Scientist: The target is the tail fiber assembly protein from Enterobacter: MRKFFSNTTRSFYWEEDKEVFDALGTWPADAVTVSEADWQSYQGVAPQWKLPAVDDNGEMYWIDDPSVDISAAVLRCNTERRDELLRKITQRAFPLLAAAAMKAATDEQKAELKNLQAYAVKLLNMTDLAEPKPAWPQIID

The starting nanobody, numbered sequentially, is: QVQLQESGGGLVQAGGSLRLSCAASGNSSILNVAGWYRQAPGKEREFVAAINNNGRTFYADSVKGRFTISRDNAKNTVYLQMNSLKPEDTAVYYCASMLVGYWGQGTQVTVSS

Backbone model:
Amino acid sequence: MRKFFSNTTRSFYWEEDKEVFDALGTWPADAVTVSEADWQSYQGVAPQWKLPAVDDNGEMYWIDDPSVDISAAVLRCNTERRDELLRKITQRAFPLLAAAAMKAATDEQKAELKNLQAYAVKLLNMTDLAEPKPAWPQIID
Amino acid sequence: QVQLQESGGGLVQAGGSLRLSCAASGNSSILNVAGWYRQAPGKEREFVAAINNNGRTFYADSVKGRFTISRDNAKNTVYLQMNSLKPEDTAVYYCASMLVGYWGQGTQVTVSS
Repeated sequence: MRKFFSNTTRSFYWEEDKEVFDALGTWPADAVTVSEADWQSYQGVAPQWKLPAVDDNGEMYWIDDPSVDISAAVLRCNTERRDELLRKITQRAFPLLAAAAMKAATDEQKAELKNLQAYAVKLLNMTDLAEPKPAWPQIID
Repeated sequence: QVQLQESGGGLVQAGGSLRLSCAASGNSSILNVAGWYRQAPGKEREFVAAINNNGRTFYADSVKGRFTISRDNAKNTVYLQMNSLKPEDTAVYYCASMLVGYWGQGTQVTVSS
């Protein structure tokens, strides 16, 4: 059974439903016939920040969602990742900070703490969080 | 420009109470491990209390039972409630971001006998 896609609504339509949609005035004027293969590939959840689209020949592809400020979205996602990395190392660092405050940290614990603190400073001071592929600091070990 | 700002210091009689505040501007991760240190005239800066982002706390033995560190994540602020104050608590109190090494400017606490 033939399937259609509309760039205006970003939705699929079926030929057997057309009469009902026409009666309601909701069949999209730009509906284009699409292949079964494209329907299978594009019916699901789109890639992040993408919308499905169709060309005049009925071939489907992904486009950037024009309602998304991609620069702001990249910055937000990278900032959230930076902050999550900071939270993870905080759990490791707190008992070491406590041991150091009691003057009871071993040399191994002091070295681990220094490594965690250096990593935390690199994360906090990142200047490329708005870039799609920031240079993520790496922790030794 | 200011990352950590202390407030709430002052003069108080022995046995009295004060509540210190430390507000962080910018990234909330600055306070993932927050602490208070103090420095009395002629002495080295000493650790007072710490709190992590999960609310776990740690205290110097000299202040246990008298001081309470707490946090308000919505306000990006850490507090030090100081009860049963003694003259030996007289110092400049500093807020610190202990994980990344930032310090406030300090607030004076003076406890008169």

Colleague: All structures and binding effects here are computed rather than measured, so they may be mistaken.

Scientist: If glutamine in place of the binder's Val33 were the only difference from the starting design, our first reference, would binding remain the same?

Colleague: No, predicted binding falls sharply. Val33, in CDR1, rests against the target's Phe94 and Leu97, and with glutamine no reliable pose emerges. A longer, polar side chain probably suits that greasy patch poorly.

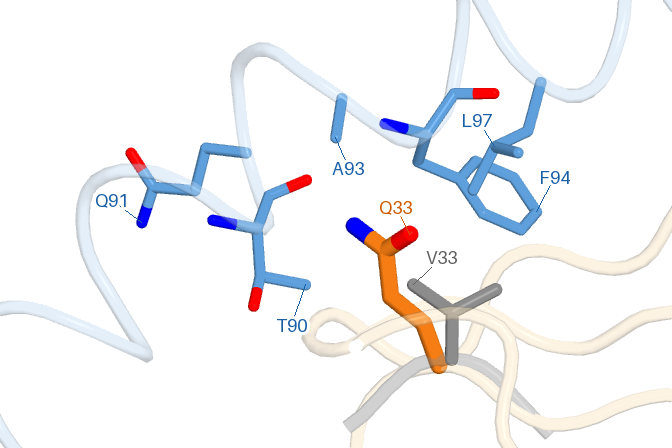
Glutamine in place of Val33 on the reference pose, near target Phe94 and Leu97, with the old side chain gray, the new orange and target residues blue. Each close-up shows one of several predicted models, with close polar atoms joined by dashes; the text goes by what most predictions agree on, which may be fewer bonds.

Scientist: Does aspartate in place of Asn54 improve the binder's affinity?

Colleague: Yes, predicted affinity improves, and this design becomes the reference. Either residue at this CDR2 position only grazes the target's Gln91, but the binder's Arg56 gains a hydrogen bond to it. The new negative charge may help orient that arginine.

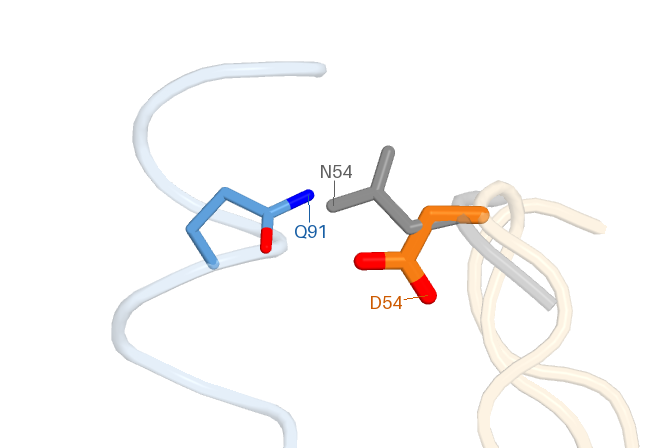
Aspartate in place of Asn54, beside target Gln91.

Scientist: How would you classify the effect on binding of leucine in place of Ser29?

Colleague: Decreased, in the prediction. This CDR1 serine skims the target's Asp83 and Leu86, while leucine settles against Leu86. That looks like a reasonable hydrophobic match, so the contacts don't explain the loss.

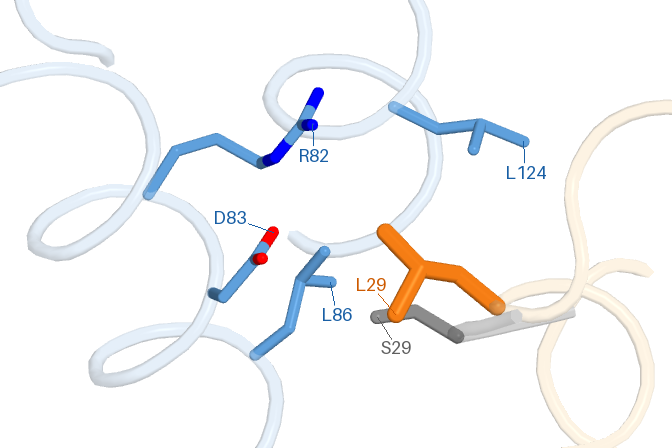
Leucine in place of Ser29, near target Asp83 and Leu86.

Scientist: With phenylalanine in place of Tyr102, would binding stay the same?

Colleague: Yes, it is predicted to stay about level, so we keep tyrosine. That CDR3 residue leans on the target's Leu124, whereas phenylalanine makes no lasting contact. Neither the hydroxyl nor that contact seems essential.

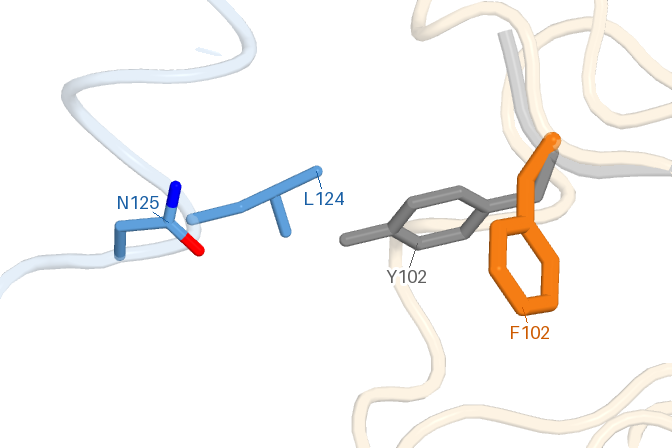
Phenylalanine in place of Tyr102, near target Leu124 and Asn125.

Scientist: Could you tell me whether isoleucine in place of Leu99 improves affinity?

Colleague: No, predicted affinity drops steeply. Leu99, in CDR3, lies against the target's Ala120, and the isoleucine design finds no convincing pose. The two are equally large and similarly greasy, which suggests shape matters: isoleucine branches closer to the backbone.

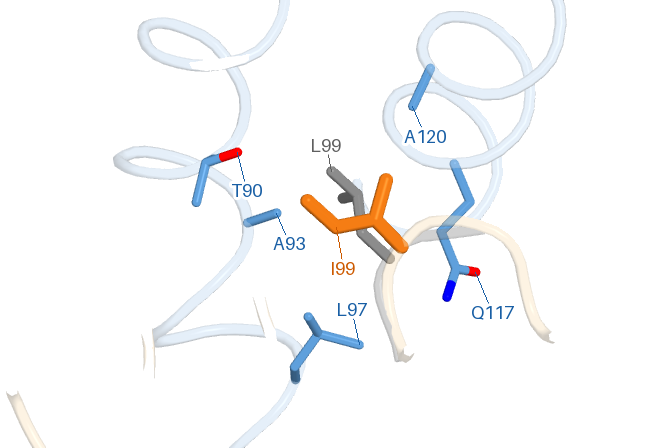
Isoleucine in place of Leu99 on the reference pose, near target Leu97 and Ala120.

Scientist: Classify methionine in place of Phe58: is binding increased, decreased or unchanged?

Colleague: Essentially unchanged, as modelled, and the reference stands. The CDR2 phenylalanine covers the target's Phe94 and Ala98, while methionine reaches Ala98 and Met102. One nonpolar contact apparently substitutes for another.

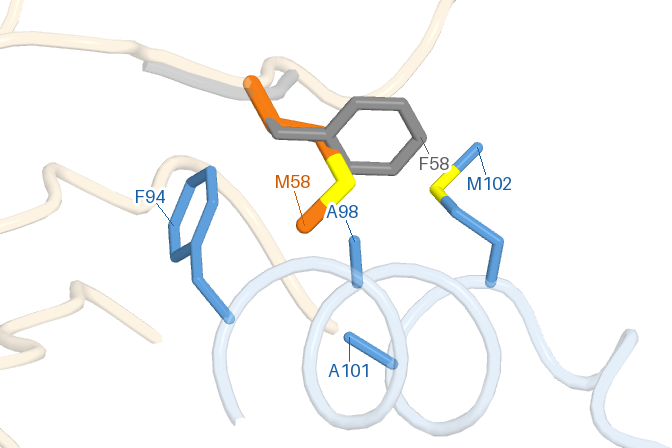
Methionine in place of Phe58, near target Phe94, Ala98 and Met102.

Scientist: If glutamate in place of Asp54 and tyrosine in place of Leu99 came together, would binding hold steady?

Colleague: No, it is expected to weaken greatly. The reference's light touch on target Gln91 and its contact with Ala120 give way to an uncertain pose. Both side chains grow, and this design alone cannot assign the blame.

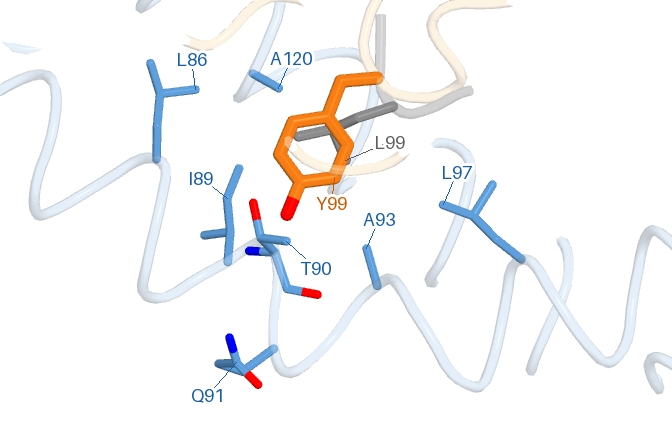
Tyrosine in place of Leu99 on the reference pose, near target Ala93, Leu97 and Ala120.

Scientist: Does alanine in place of Leu99 raise affinity?

Colleague: No, computed affinity is much lower, with no dependable pose. A lone methyl group probably cannot fill the space leucine occupies against the target's Ala120.

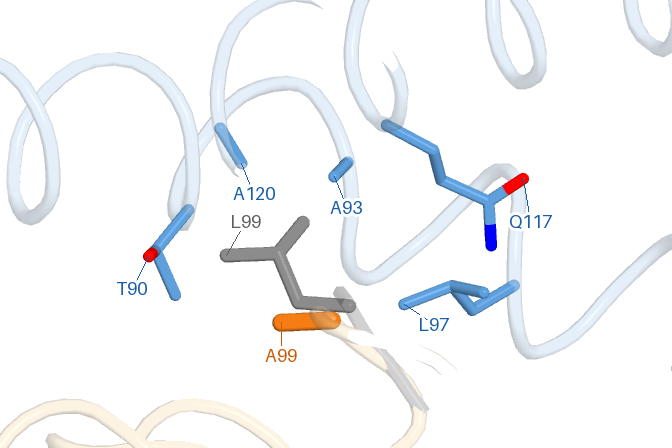
Alanine in place of Leu99 on the reference pose, near target Leu97 and Ala120.

Scientist: How would you classify asparagine in place of Tyr102?

Colleague: Predicted binding is greatly decreased. Tyrosine borders the target's Leu124, but with asparagine the binder cannot be placed reliably. Since phenylalanine is tolerated without that contact, the ring may matter mainly for supporting CDR3.

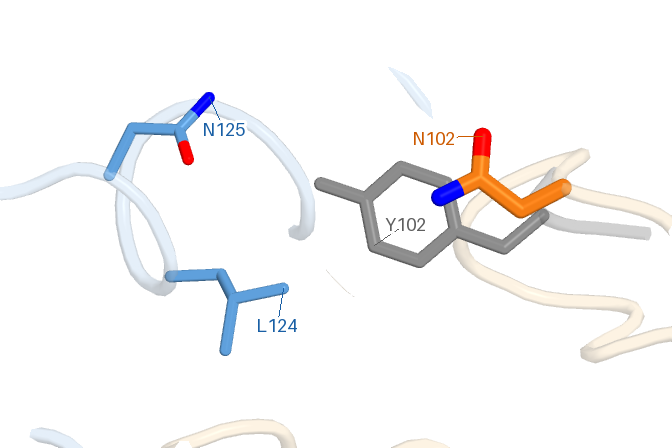
Asparagine in place of Tyr102 on the reference pose, near target Leu124 and Asn125.

Scientist: Would binding be the same with tryptophan in place of Phe58 and histidine in place of Leu99?

Colleague: No, the prediction is far weaker. The old residues meet the target's Phe94 and Ala98, and Ala120, respectively; the new pair yields no trustworthy pose. Histidine's polar ring could be enough, given how sensitive position 99 appears, but tryptophan's bulk may contribute.

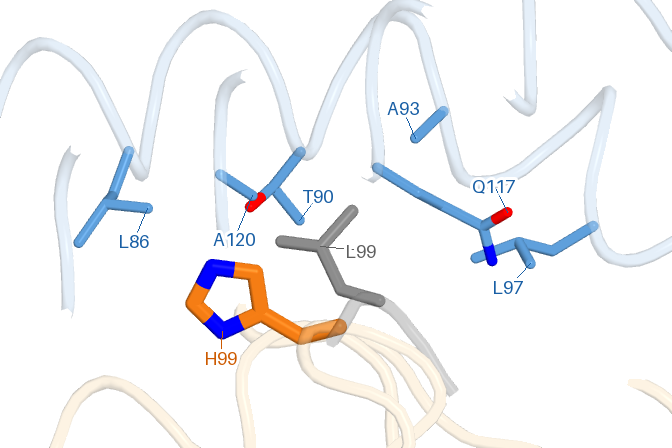
Histidine in place of Leu99 on the reference pose, near target Leu97 and Ala120.

Scientist: Is affinity improved by isoleucine in place of Ser29 together with threonine in place of Leu99?

Colleague: No, modelled affinity drops. The binder adopts a different pose, in which isoleucine has no consistent partner. Position 99 leaves the target's Ala120 for Ser11, Tyr13 and Phe21, with a backbone-to-backbone hydrogen bond to Phe12. Those contacts suggest the original fit is lost, though either mutation could be responsible.

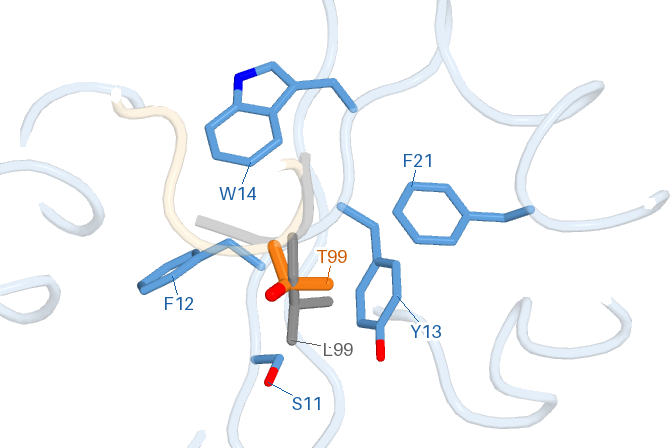
Threonine in place of Leu99, with the old binder laid onto the new pose, near target Ser11, Phe12, Tyr13 and Phe21.

Scientist: Classify tyrosine in place of Leu99 on its own.

Colleague: Sharply decreased, by prediction. Leucine's contact with target Ala120 gives way to no credible pose, perhaps because the ring is too bulky. Tyrosine therefore suffices to account for the earlier loss alongside Glu54, whose own effect remains unknown.

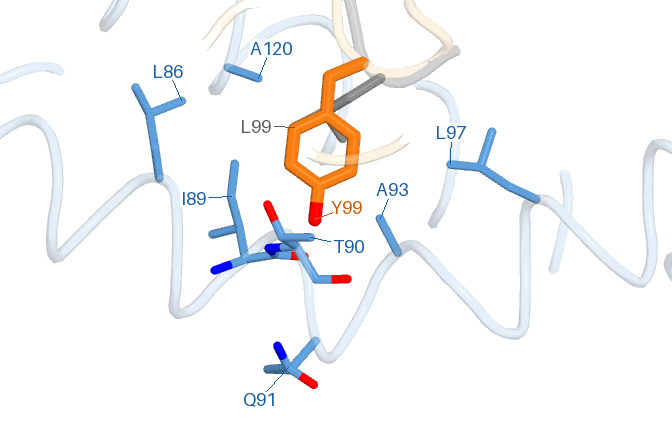
Tyrosine in place of Leu99 on the reference pose, near target Ala93, Leu97 and Ala120.

Scientist: If methionine in place of Asn52 and arginine in place of Phe58 were the only differences, would binding remain the same?

Colleague: No, it is predicted to increase, and both mutations enter the reference. In CDR2, Asn52 meets only the target's Phe94, while methionine also spreads over Thr90 and Gln91. Arginine keeps phenylalanine's contacts with Phe94 and Ala98, plausibly through its long hydrocarbon stem. The binder's Leu99 also gains target Leu97, while its Arg56 slips off Phe94. Broader coverage may help, but neither mutation can be credited alone.

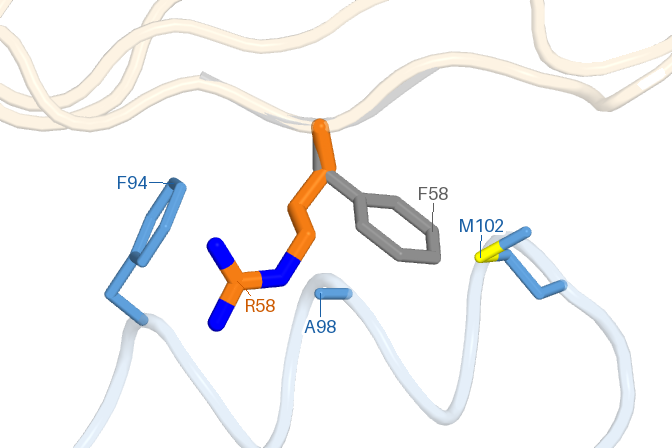
Arginine in place of Phe58, near target Phe94, Ala98 and Met102.

Scientist: Does serine in place of Asn53 improve affinity?

Colleague: No, predicted affinity is about steady, so asparagine stays. It only brushes the target's Arg87 and Thr90, and serine makes no persistent contact. This CDR2 position seems peripheral.

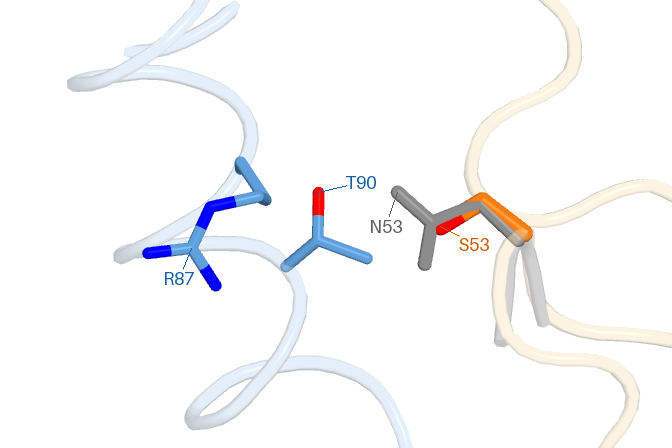
Serine in place of Asn53, near target Arg87 and Thr90.

Scientist: Against this reference, how would you classify isoleucine in place of Leu99?

Colleague: Greatly decreased again, in the prediction. Leucine now bridges the target's Leu97 and Ala120, and isoleucine leaves the pose unresolved. The altered CDR2 apparently does not relax the demand for leucine's shape.

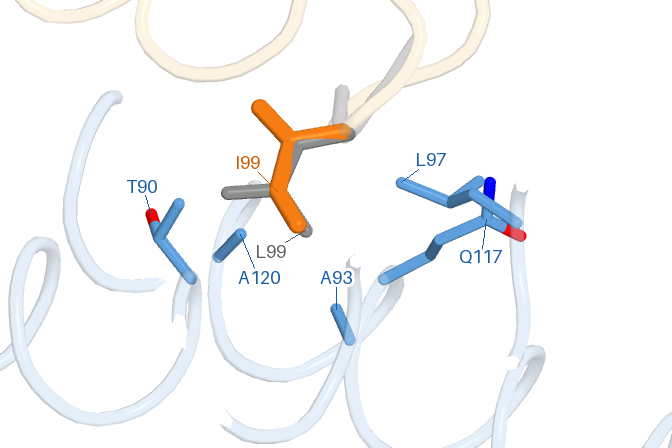
Isoleucine in place of Leu99, near target Leu97 and Ala120.

Scientist: Would serine in place of Leu99 leave binding as it is?

Colleague: No, expected binding falls a long way, and no clear pose forms. Small, polar serine presumably cannot replace leucine's hydrophobic contact with target Leu97 and Ala120.

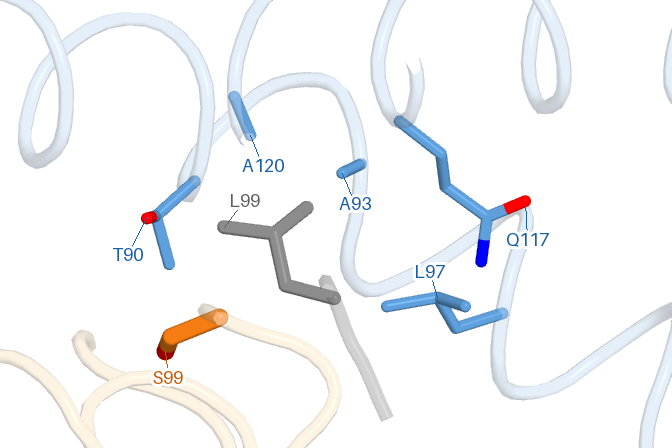
Serine in place of Leu99 on the reference pose, near target Leu97 and Ala120.

Scientist: Can you tell me whether phenylalanine in place of Met52, with methionine in place of Tyr102, improves affinity?

Colleague: No, computed affinity drops heavily. Met52 spans the target's Thr90, Gln91 and Phe94, and Tyr102 adjoins Leu124; with both replaced, the placement is doubtful. A rigid ring at 52 might crowd the helix, or losing the ring at 102 might unsettle CDR3.

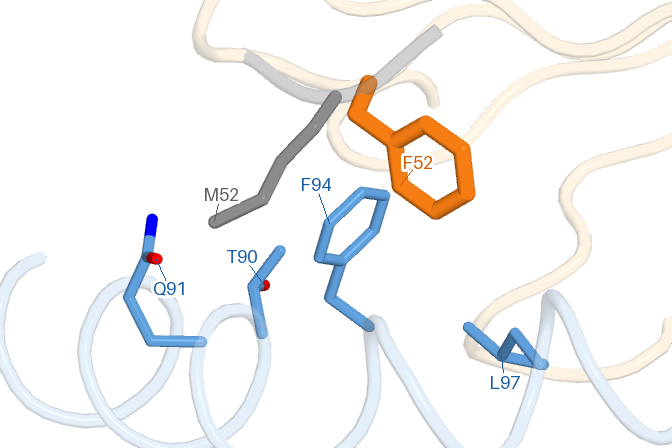
Phenylalanine in place of Met52, near target Thr90, Gln91 and Phe94.

Scientist: Classify the effect of phenylalanine in place of Val100.

Colleague: Predicted binding is increased, and the mutation is kept. This CDR3 valine contacts the target's Ala120, Val121 and Leu124. Phenylalanine retains those and reaches Leu86, probably filling spare hydrophobic space. The binder's Leu99 gains a backbone hydrogen bond to target Gln117, while its Ser29 loses a hydrogen bond to Asp83.

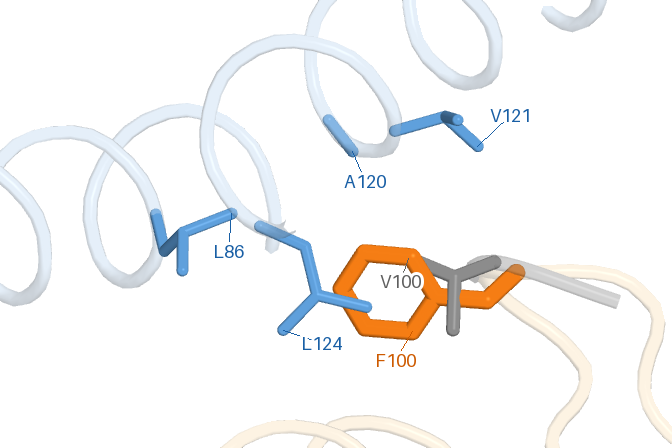
Phenylalanine in place of Val100, among target Leu86, Ala120, Val121 and Leu124.

Scientist: Which design is best overall?

Colleague: That one, carrying Met52, Asp54, Arg58 and Phe100. It is predicted to bind far better than the start, with a confidently modelled interface.

Its sequence is: QVQLQESGGGLVQAGGSLRLSCAASGNSSILNVAGWYRQAPGKEREFVAAIMNDGRTRYADSVKGRFTISRDNAKNTVYLQMNSLKPEDTAVYYCASMLFGYWGQGTQVTVSS

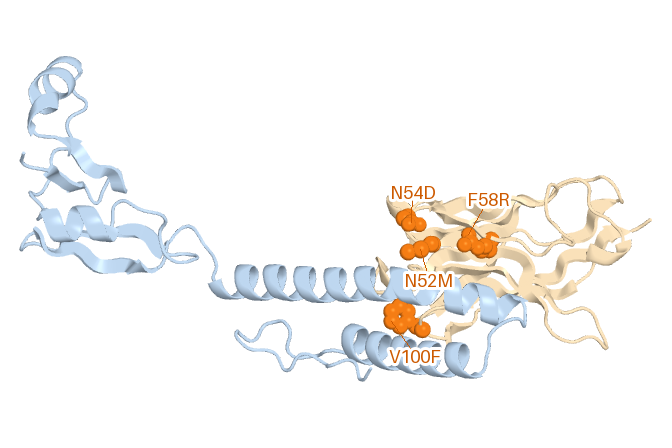
The final complex, with the target pale blue, the binder pale orange and side chains that differ from the start as orange spheres.

Scientist: So what does this target want from a binder?

Colleague: The predictions favor hydrophobic cover for its helices. In CDR3, that means leucine at 99 against target Leu97 and Ala120, phenylalanine at 100 reaching from Leu86 to Leu124, and backbone hydrogen bonds from Met98 and Leu99 to target Gln117. Around the target's Phe94, they favor compact, nonpolar Val33 and the long side chains of Met52 and Arg58 as a pair.

Polar contacts complete the modelled interface: binder Asn32 with target Thr90, Arg56 with Gln91, apparently helped by the binder's Asp54, and framework Glu44 in a salt bridge with target Lys103. Binder positions 53 and 58 tolerate some change, while 102 seems to need an aromatic ring. The predictions argue against glutamine at 33, leucine at 29 and, above all, replacing Leu99, even with isoleucine.